# Nanobody design against bacterial large ribosomal subunit protein uL18

Target, uL18: MNTKNLLNKKRISRKKRTRAKISGSSERPRLSIFRSTRFLYAQLIDDTRHKTLASATTRSLNVEEKKKKKTEQAKILGVVIAKKAVELGIKKIIIDRGSYRYHGRVKALTEGVRSEGLSI

Starting nanobody, numbered sequentially along the chain: EVQLVESGGGVVQPGGSLRLSCAASGFPVSKLVMYWYRQAAGIERELIASIIDDEFIRYVDSVKGRFTISRDNSENTMYLQMNSLRAEDTGLYYCAANEPRLSLVVGPVTEWYWGQGTLVTVSS

Co-folded model of the target and the binder:
């Protein structure tokens, strides 16, 4: 058996077994996104300590903010969560959008996060 | 103080079904963010499903279409209906919860509450 081919097979198998698992830490927390027809909810999670560092929802926006387009509301949510992350000294996060496409409200939320200086 | 107690685990053959329960006390489940996690031997605990009121429900891809998370506010209990079970679903299943911050004014760090787990074994 060729040793080089065996090493490649092992690397591929490990990658497949651990692919798709997303886990946040204190230094790079996980931003978990929930989307419904009307609203977004986001949590910033430290999976190593099982703590939620921040959360917010577009359901709680004020009357003026709720008059805006849903993508603008999503961007506001991203800004709010990111400002809290910055206050906590966080510079980098992992976006956990699950099976949602990077489009529409999910994209706008992510752009709001980036606008506050966080690396993704 | 919120307490979570899981039940309904057991041994089942591949293709079988189980329904897990997570009975909560000390706080209404209607006001919690609630989760199901599982932990296979030698692997880190993984989130598999979560629910925030009746409007926000998420699953990981490996269970989507097979598992259904729900809750019954009158019984103060969350459920996980597991269908089409596979050997890789074997593990210790934990219920978890936290109190959501449902405003734009984010508050202090919140602790999570955890149950002790209920064992699910899928084997022939």
């Amino acid at each position: 058996m060729n040793t080089k081919n065996l090493l490649n097979k092992k690397r591929i198998s490990r990658k497949k077994r651990t692919r798709a698992k997303i886990s946040g830490s204190s230094e790079r927390p996980r931003l978990s996104i929930f989307r419904s027809t009307r609203f977004l909810y986001a949590q910033l999670i430290d999976d190593t300590r099982h703590k939620t560092l921040a959360s917010a929802t577009t359901r709680s926006l004020n009357v003026e903010e709720k008059k805006k387009k849903k993508t603008e509301q999503a961007k506001i949510l991203g800004v709010v969560i990111a400002k809290k992350a910055v206050e906590l000294g966080i510079k980098k996060i992992i976006i956990d959008r699950g099976s949602y496409r990077y489009h529409g409200r999910v994209k706008a939320l992510t752009e709001g996060v980036r606008s506050e200086g966080l690396s993704i | 103080e919120v307490q979570l107690v899981e039940s309904g685990g057991g041994v089942v053959q591949p293709g079988g079904s189980l329904r897990l329960s997570c009975a909560a006390s000390g706080f209404p489940v209607s006001k919690l963010v609630m989760y199901w996690y599982r932990q296979a031997a030698g692997i880190e605990r993984e989130l598999i499903a979560s629910i925030i009121d009746d409007e926000f429900i998420r699953y990981v891809d490996s269970v989507k279409g097979r598992f259904t998370i729900s809750r019954d506010n009158s019984e103060n209990t969350m459920y996980l209906q597991m269908n089409s079970l596979r050997a890789e679903d074997t593990g210790l299943y934990y219920c978890a919860a936290n109190e959501p911050r449902l405003s734009l004014v984010v508050g202090p760090v919140t602790e999570w509450y955890w149950g002790q787990g209920t064992l699910v074994t899928v084997s022939s």

All structures and binding outcomes here come from a model's predictions, not from measurements.

## 1. F56Y

The replacement F56Y, in the binder's CDR2, comes out behind the starting design in the prediction. The original phenylalanine lies against target F34, R35, S36, F39, L40 and Y41, a patch rich in aromatic rings. Tyrosine adds only a hydroxyl, which may be costly to bury there, although the candidate cannot be placed reliably enough to check. The starting design remains the baseline.

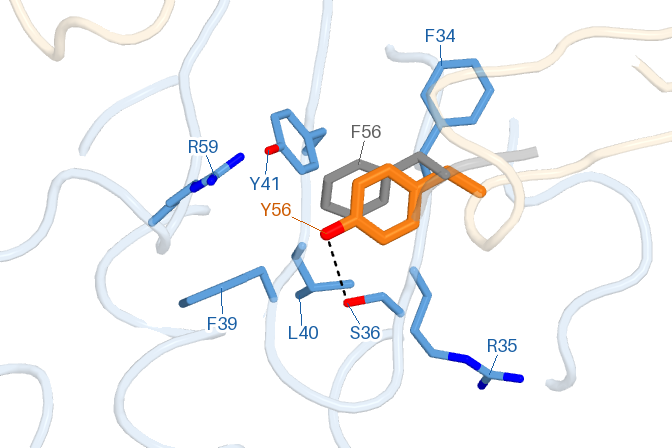
Binder F56Y near target F34, S36, F39 and Y41, with the old side chain in gray, the new one in orange and target residues in blue. These views use one predicted model apiece and draw its polar contacts as dashes; the text goes by what most predictions agree on, which may be fewer bonds.

## 2. D53I, R58K, E111R

Together, D53I, R58K and E111R are predicted to be damaging. In the baseline, binder D53, R58 and E111 form salt bridges with target R59, D96 and K51, respectively. Isoleucine removes the first charge, lysine keeps the second, and arginine reverses the third. Poorer charge pairing is a plausible cause, but the candidate's binding mode is uncertain and the effects cannot be separated. None is kept.

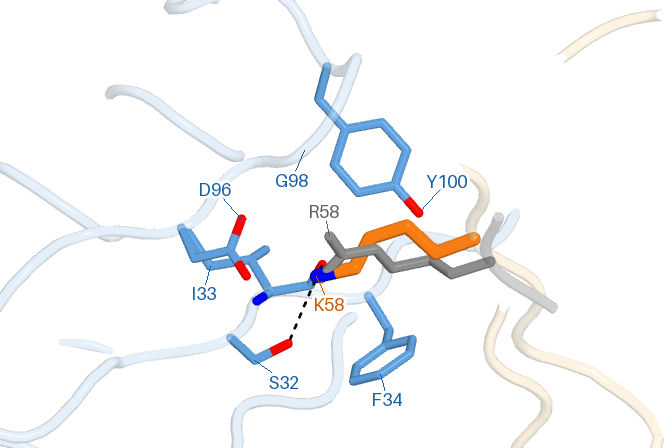
Binder R58K beside target S32, I33, F34 and D96.

## 3. R101P

R101P, in CDR3, gives a predicted gain. Binder R101 used its backbone to hydrogen bond with target S55, whereas the proline ring rests against target Y41 and S55. Further along the loop, binder V105 meets target A56 and V80, and binder V106 gains a backbone hydrogen bond with target S55.

Binder N98 loses its hydrogen bond to target T52, and binder L102 and W112 lose contact with target T57 and K51, respectively. Proline may more than compensate by holding the loop in a shape that suits the target strand. This candidate becomes the baseline.

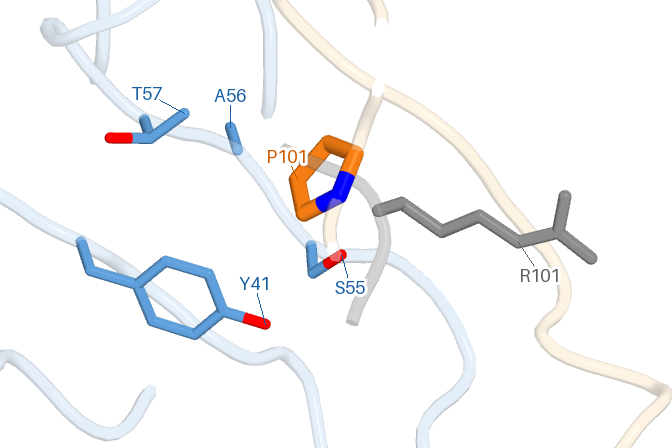
Binder R101P with target Y41, S55, A56 and T57.

## 4. S50E, D53N, G107E

The candidate carrying S50E, D53N and G107E is inferior by the score. In the baseline, binder S50 sits against target F34, binder D53 pairs with target R59, and the backbone of binder G107 hydrogen bonds to target K84. The replacements put large, charged side chains at two small positions and neutralize a salt bridge partner. Any of these could hurt, and there is no dependable model of the complex to tell them apart. The baseline stands.

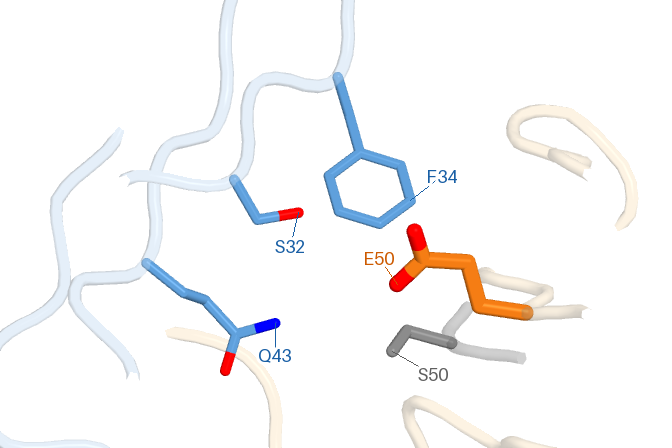
Binder S50E near target S32, F34 and Q43.

## 5. F56Q

With F56Q, predicted affinity is lower. The baseline phenylalanine contacts target F34, S36, F39, L40 and Y41, while the glutamine's contacts are unresolved. Both tyrosine and glutamine bring a polar group to this position, which suggests that the patch prefers a nonpolar partner. The replacement is dropped.

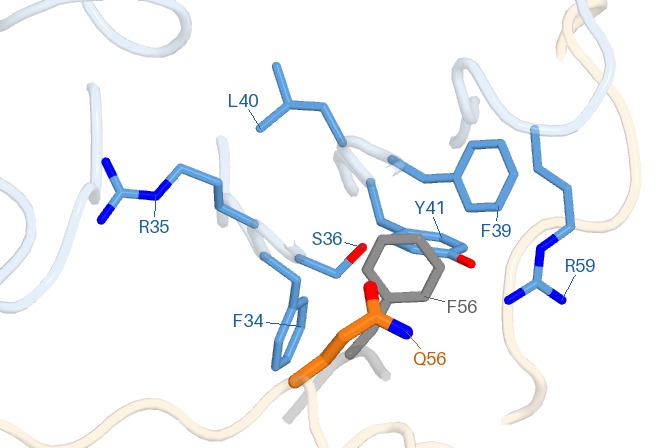
Binder F56Q among target F34, S36, F39, L40 and Y41.

## 6. D53Y, R58I, V109Y

Combining D53Y, R58I and V109Y produces a large predicted loss. Although close to the like charge of target R30, binder R58 hydrogen bonds to target S32 and the I33 backbone, leans on F34 and pairs with D96. Isoleucine cannot supply those polar interactions. D53Y also removes the charge facing target R59, and V109Y adds bulk beside target T52. The candidate has no trustworthy bound structure, so each cause remains an inference, and the baseline is unchanged.

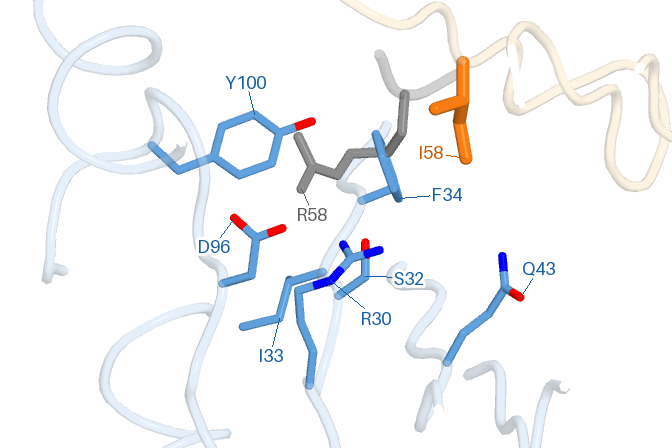
Binder R58I with target R30, S32, I33, F34 and D96.

## 7. F56M

F56M is predicted to be advantageous. Methionine keeps the contacts with target F34, S36, F39 and Y41, giving up L40. Elsewhere, binder V33 reaches target Y41, binder N98 recovers its hydrogen bond to target T52, and binder P101 takes over from V105 against target A56.

Set beside the tyrosine and glutamine results, this suggests that position 56 needs nonpolar character more than a ring, and that a flexible chain fits well among the target's aromatics. F56M joins R101P in the baseline.

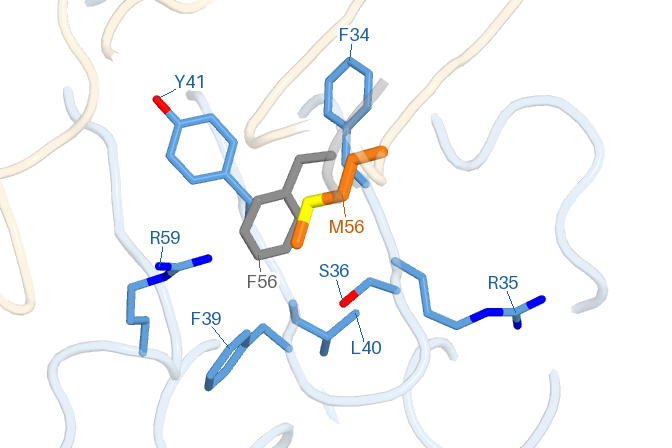
Binder F56M among target F34, S36, F39 and Y41.

## 8. K31R, V33I, V105L

The conservative replacements K31R, V33I and V105L come out behind in the prediction. Binder position 31 has no stable target contact with either side chain, and position 33 touches target Y41 with both. At binder position 105, leucine keeps target V80 but exchanges K84 for S60 and L61.

Binder V106 and V109 gain contacts with target K84 and L53, respectively. However, binder P101 leaves target Y41 and A56, binder S103 loses its hydrogen bond to target S60, and binder R58 approaches the positive target R30. The longer leucine may displace CDR3, though it is not tested alone. The set is discarded.

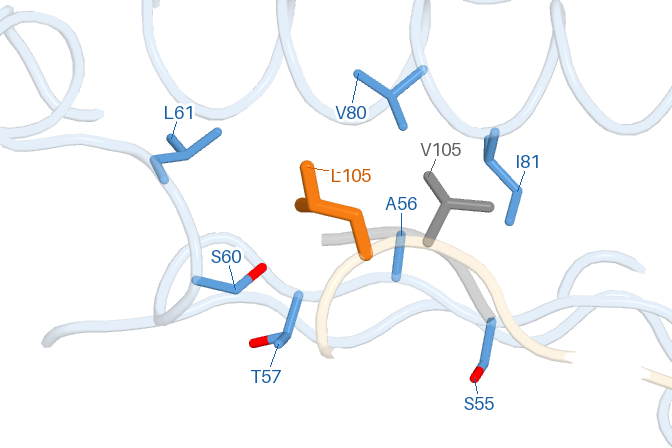
Binder V105L near target A56, S60, L61 and V80.

## 9. S103D

S103D is predicted to be tolerated, finishing about level with the baseline. Binder S103 hydrogen bonds through its backbone to target S60, while aspartate only grazes target T57 and S60. Neither that bond nor the added charge seems to matter much here. The baseline keeps serine.

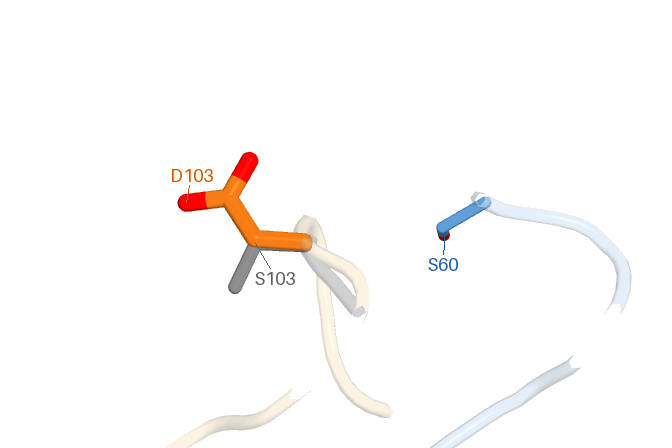
Binder S103D beside target S60.

## 10. R58K, V109D, W112F

Predicted affinity is far lower with R58K, V109D and W112F. In the baseline, binder W112 lies against target K51 and hydrogen bonds to T52, and phenylalanine has no ring nitrogen to offer such a bond. V109D puts a charge where valine lightly brushes target T52, while R58K shortens the side chain that reaches target S32 and D96. The model cannot settle on a bound arrangement, leaving the cause open. Nothing is carried forward.

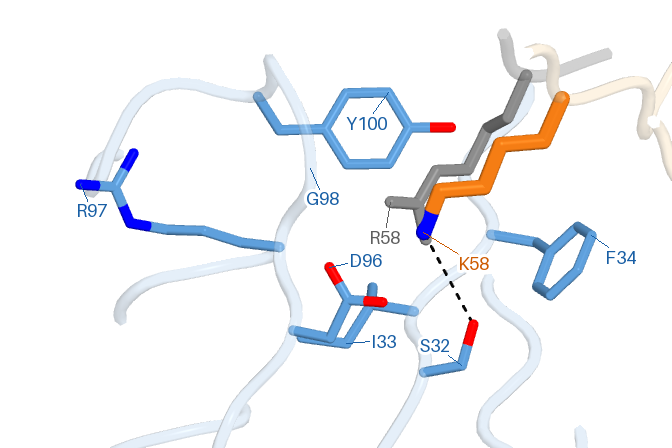
Binder R58K near target S32, F34, D96 and Y100.

## 11. D53S, N98M, L102G

D53S, N98M and L102G are predicted to be severely damaging as a group. Serine cannot maintain the salt bridge from binder D53 to target R59, and methionine lacks the amide of binder N98, which hydrogen bonds to target T52. Binder L102 has only a glancing contact with target S60, but glycine could loosen the loop. These explanations rest on the old contacts, since the new ones are uncertain. The baseline is retained.

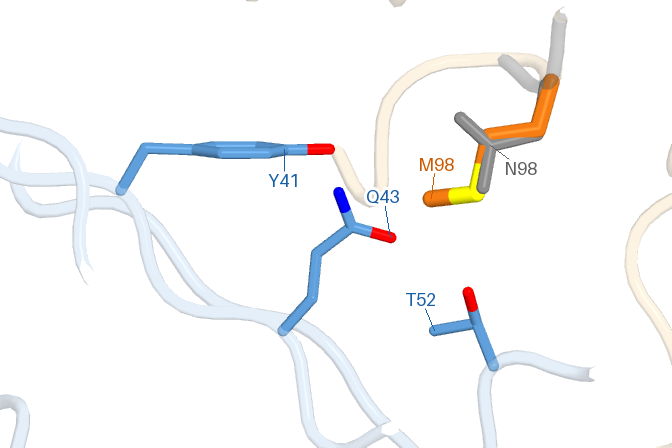
Binder N98M, laid onto the earlier design's pose, with target Y41, Q43 and T52.

## 12. S50W, I52F, P108T

The candidate with S50W, I52F and P108T is far inferior by the score. Binder S50 and I52 both sit against target F34, with I52 also touching target Y41, and binder P108 contacts target L88. Two large rings may overcrowd the space around target F34, and losing proline may relax CDR3. No reliable placement is available to test either idea, and the candidate is set aside.

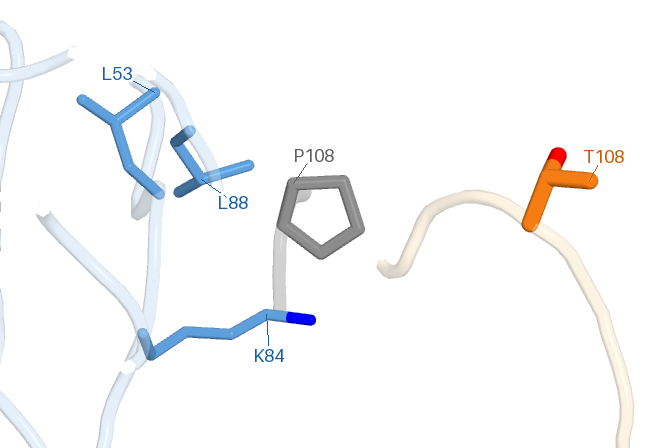
Binder P108T, superimposed on the earlier design's pose, with target L53, K84 and L88.

## 13. R58K

On its own, R58K is essentially neutral in the prediction. Lysine preserves the hydrogen bonds to target S32 and the I33 backbone, the salt bridge with D96 and the contacts with F34 and Y100, and it adds G98. Binder L102 gains a backbone hydrogen bond to target S60, and binder W112 meets target I45. Binder V33 loses target Y41, and binder L104 loses its backbone bond with target T57.

Either positive side chain appears to serve, so the losses in candidates 2 and 10 probably involve their other replacements. The baseline keeps arginine.

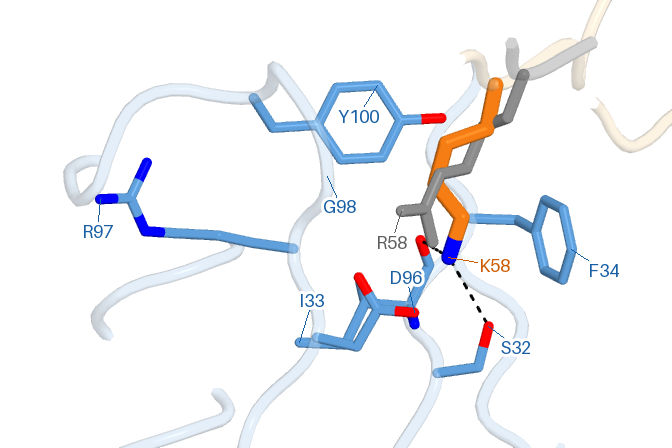
Binder R58K with target S32, I33, F34, D96, G98 and Y100.

## 14. V33I, P100A, V106P

V33I, P100A and V106P bring a large predicted gain. Binder residue 33 shifts from target Y41 to F34 and Q43. Binder P100 hardly reached target Y41, and alanine makes no lasting contact. Binder P106 gives up valine's backbone hydrogen bond with target S55 and rests against V80 and K84 on a target helix.

Binder M56 also gains target R35, and the backbones of binder L102 and S103 bond to target S60 and T57, respectively. Binder R58, S103 and L104 lose target Y100, S60 and V80, in that order. Moving a proline along CDR3 may reshape the loop favorably, but no replacement is isolated, and V33I also appears in the inferior candidate 8. All three enter the baseline.

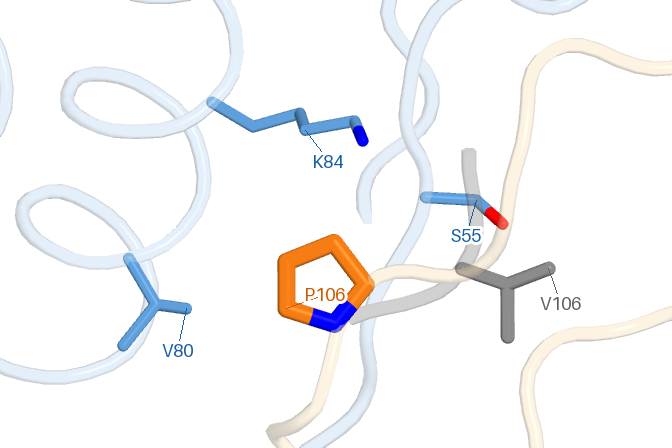
Binder V106P beside target S55, V80 and K84.

## 15. I52A, L102K, S103D

The combination of I52A, L102K and S103D comes out ahead in the prediction. Binder A52 still touches target F34 and Y41, and binder K102 and D103 retain the backbone hydrogen bonds to target S60 and T57. Binder M56 gains target L40, while binder L104 loses target I76. A smaller residue 52 might let CDR2 settle more closely, but these modest contact changes do not clearly explain the gain. The candidate becomes the baseline.

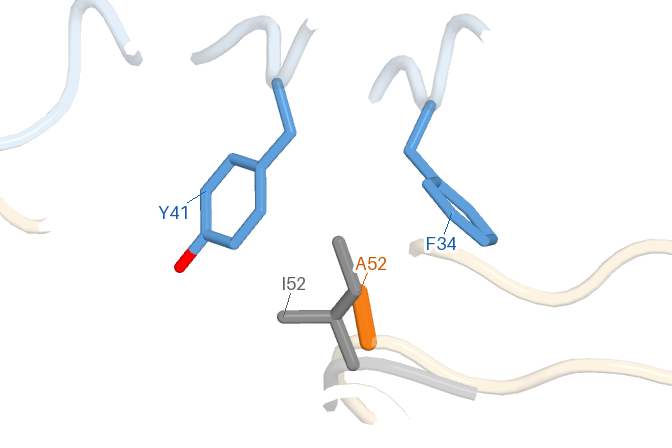
Binder I52A with target F34 and Y41.

## 16. R58S, K102N, T110Y

R58S, K102N and T110Y fall far behind in the prediction. Baseline R58 hydrogen bonds to the backbones of target I33 and D96, lies against F34 and forms the salt bridge with D96. Serine is uncharged and probably too short to do the same. Binder K102 and T110 bond to target S60 and T52 through their backbones, which other side chains could in principle preserve. R58S is therefore the likeliest cause, though it is not isolated and the new geometry is uncertain. The baseline holds.

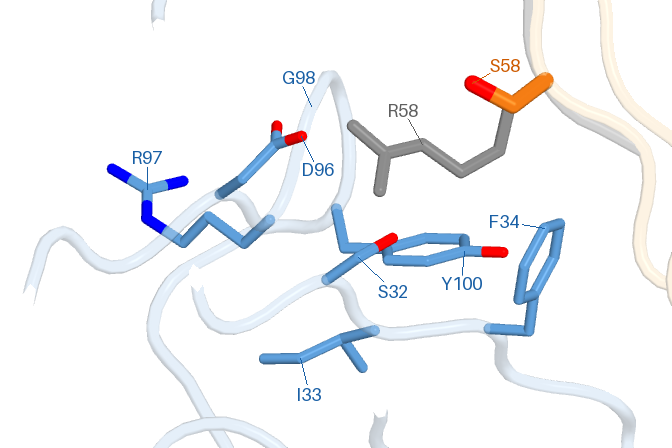
Binder R58S, laid onto the earlier design's pose, with target S32, I33, F34 and D96.

## Final design and what the predictions favor

Candidate 15 is the best design overall, with far higher predicted affinity than the start and a confidently modelled interface. It carries V33I, I52A, F56M, P100A, R101P, L102K, S103D and V106P.

Final nanobody: EVQLVESGGGVVQPGGSLRLSCAASGFPVSKLIMYWYRQAAGIERELIASIADDEMIRYVDSVKGRFTISRDNSENTMYLQMNSLRAEDTGLYYCAANEAPKDLVPGPVTEWYWGQGTLVTVSS

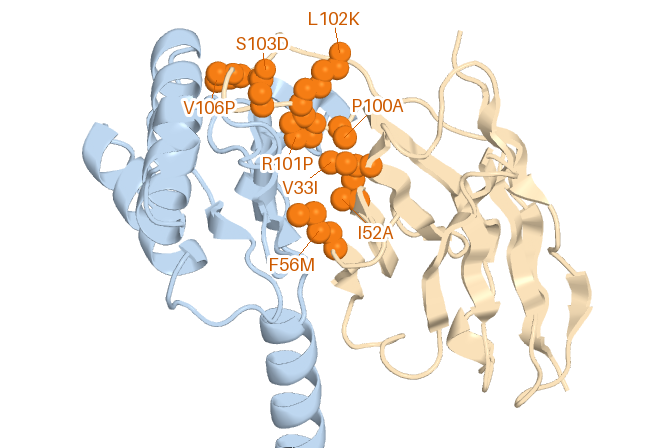
The whole final complex, with the target in pale blue, the binder in pale orange and side chains that differ from the start as orange spheres.

Over the target's aromatic patch of F34, F39 and Y41, the predictions favor nonpolar contact without excess bulk. Methionine is the best residue tried at binder position 56, where tyrosine and glutamine both trail phenylalanine. Binder I33 and the small S50 and A52 complete this surface.

Around the patch, they favor complementary charges: arginine or lysine at binder position 58 for target D96, and acidic residues at binder positions 53 and 111 for target R59 and K51. The evidence for the acidic pair comes only from contacts and combined replacements. The final model also pairs binder E46 with target K21.

In CDR3, they favor proline at 101 against target Y41 and S55 to T57, with nonpolar binder L104 and P106 on the target helices. Binder positions 102 and 103 bond through their backbones and accept charged side chains. Binder N98, T110 and W112 hydrogen bond to target T52, while binder Y35 in CDR1 does the same with target Q43.

The predictions argue against polar groups at binder position 56. They also disfavor combinations that crowd positions 50 and 52, remove the charges at 53 or 58, or strip the hydrogen bonding side chains from 98 or 112.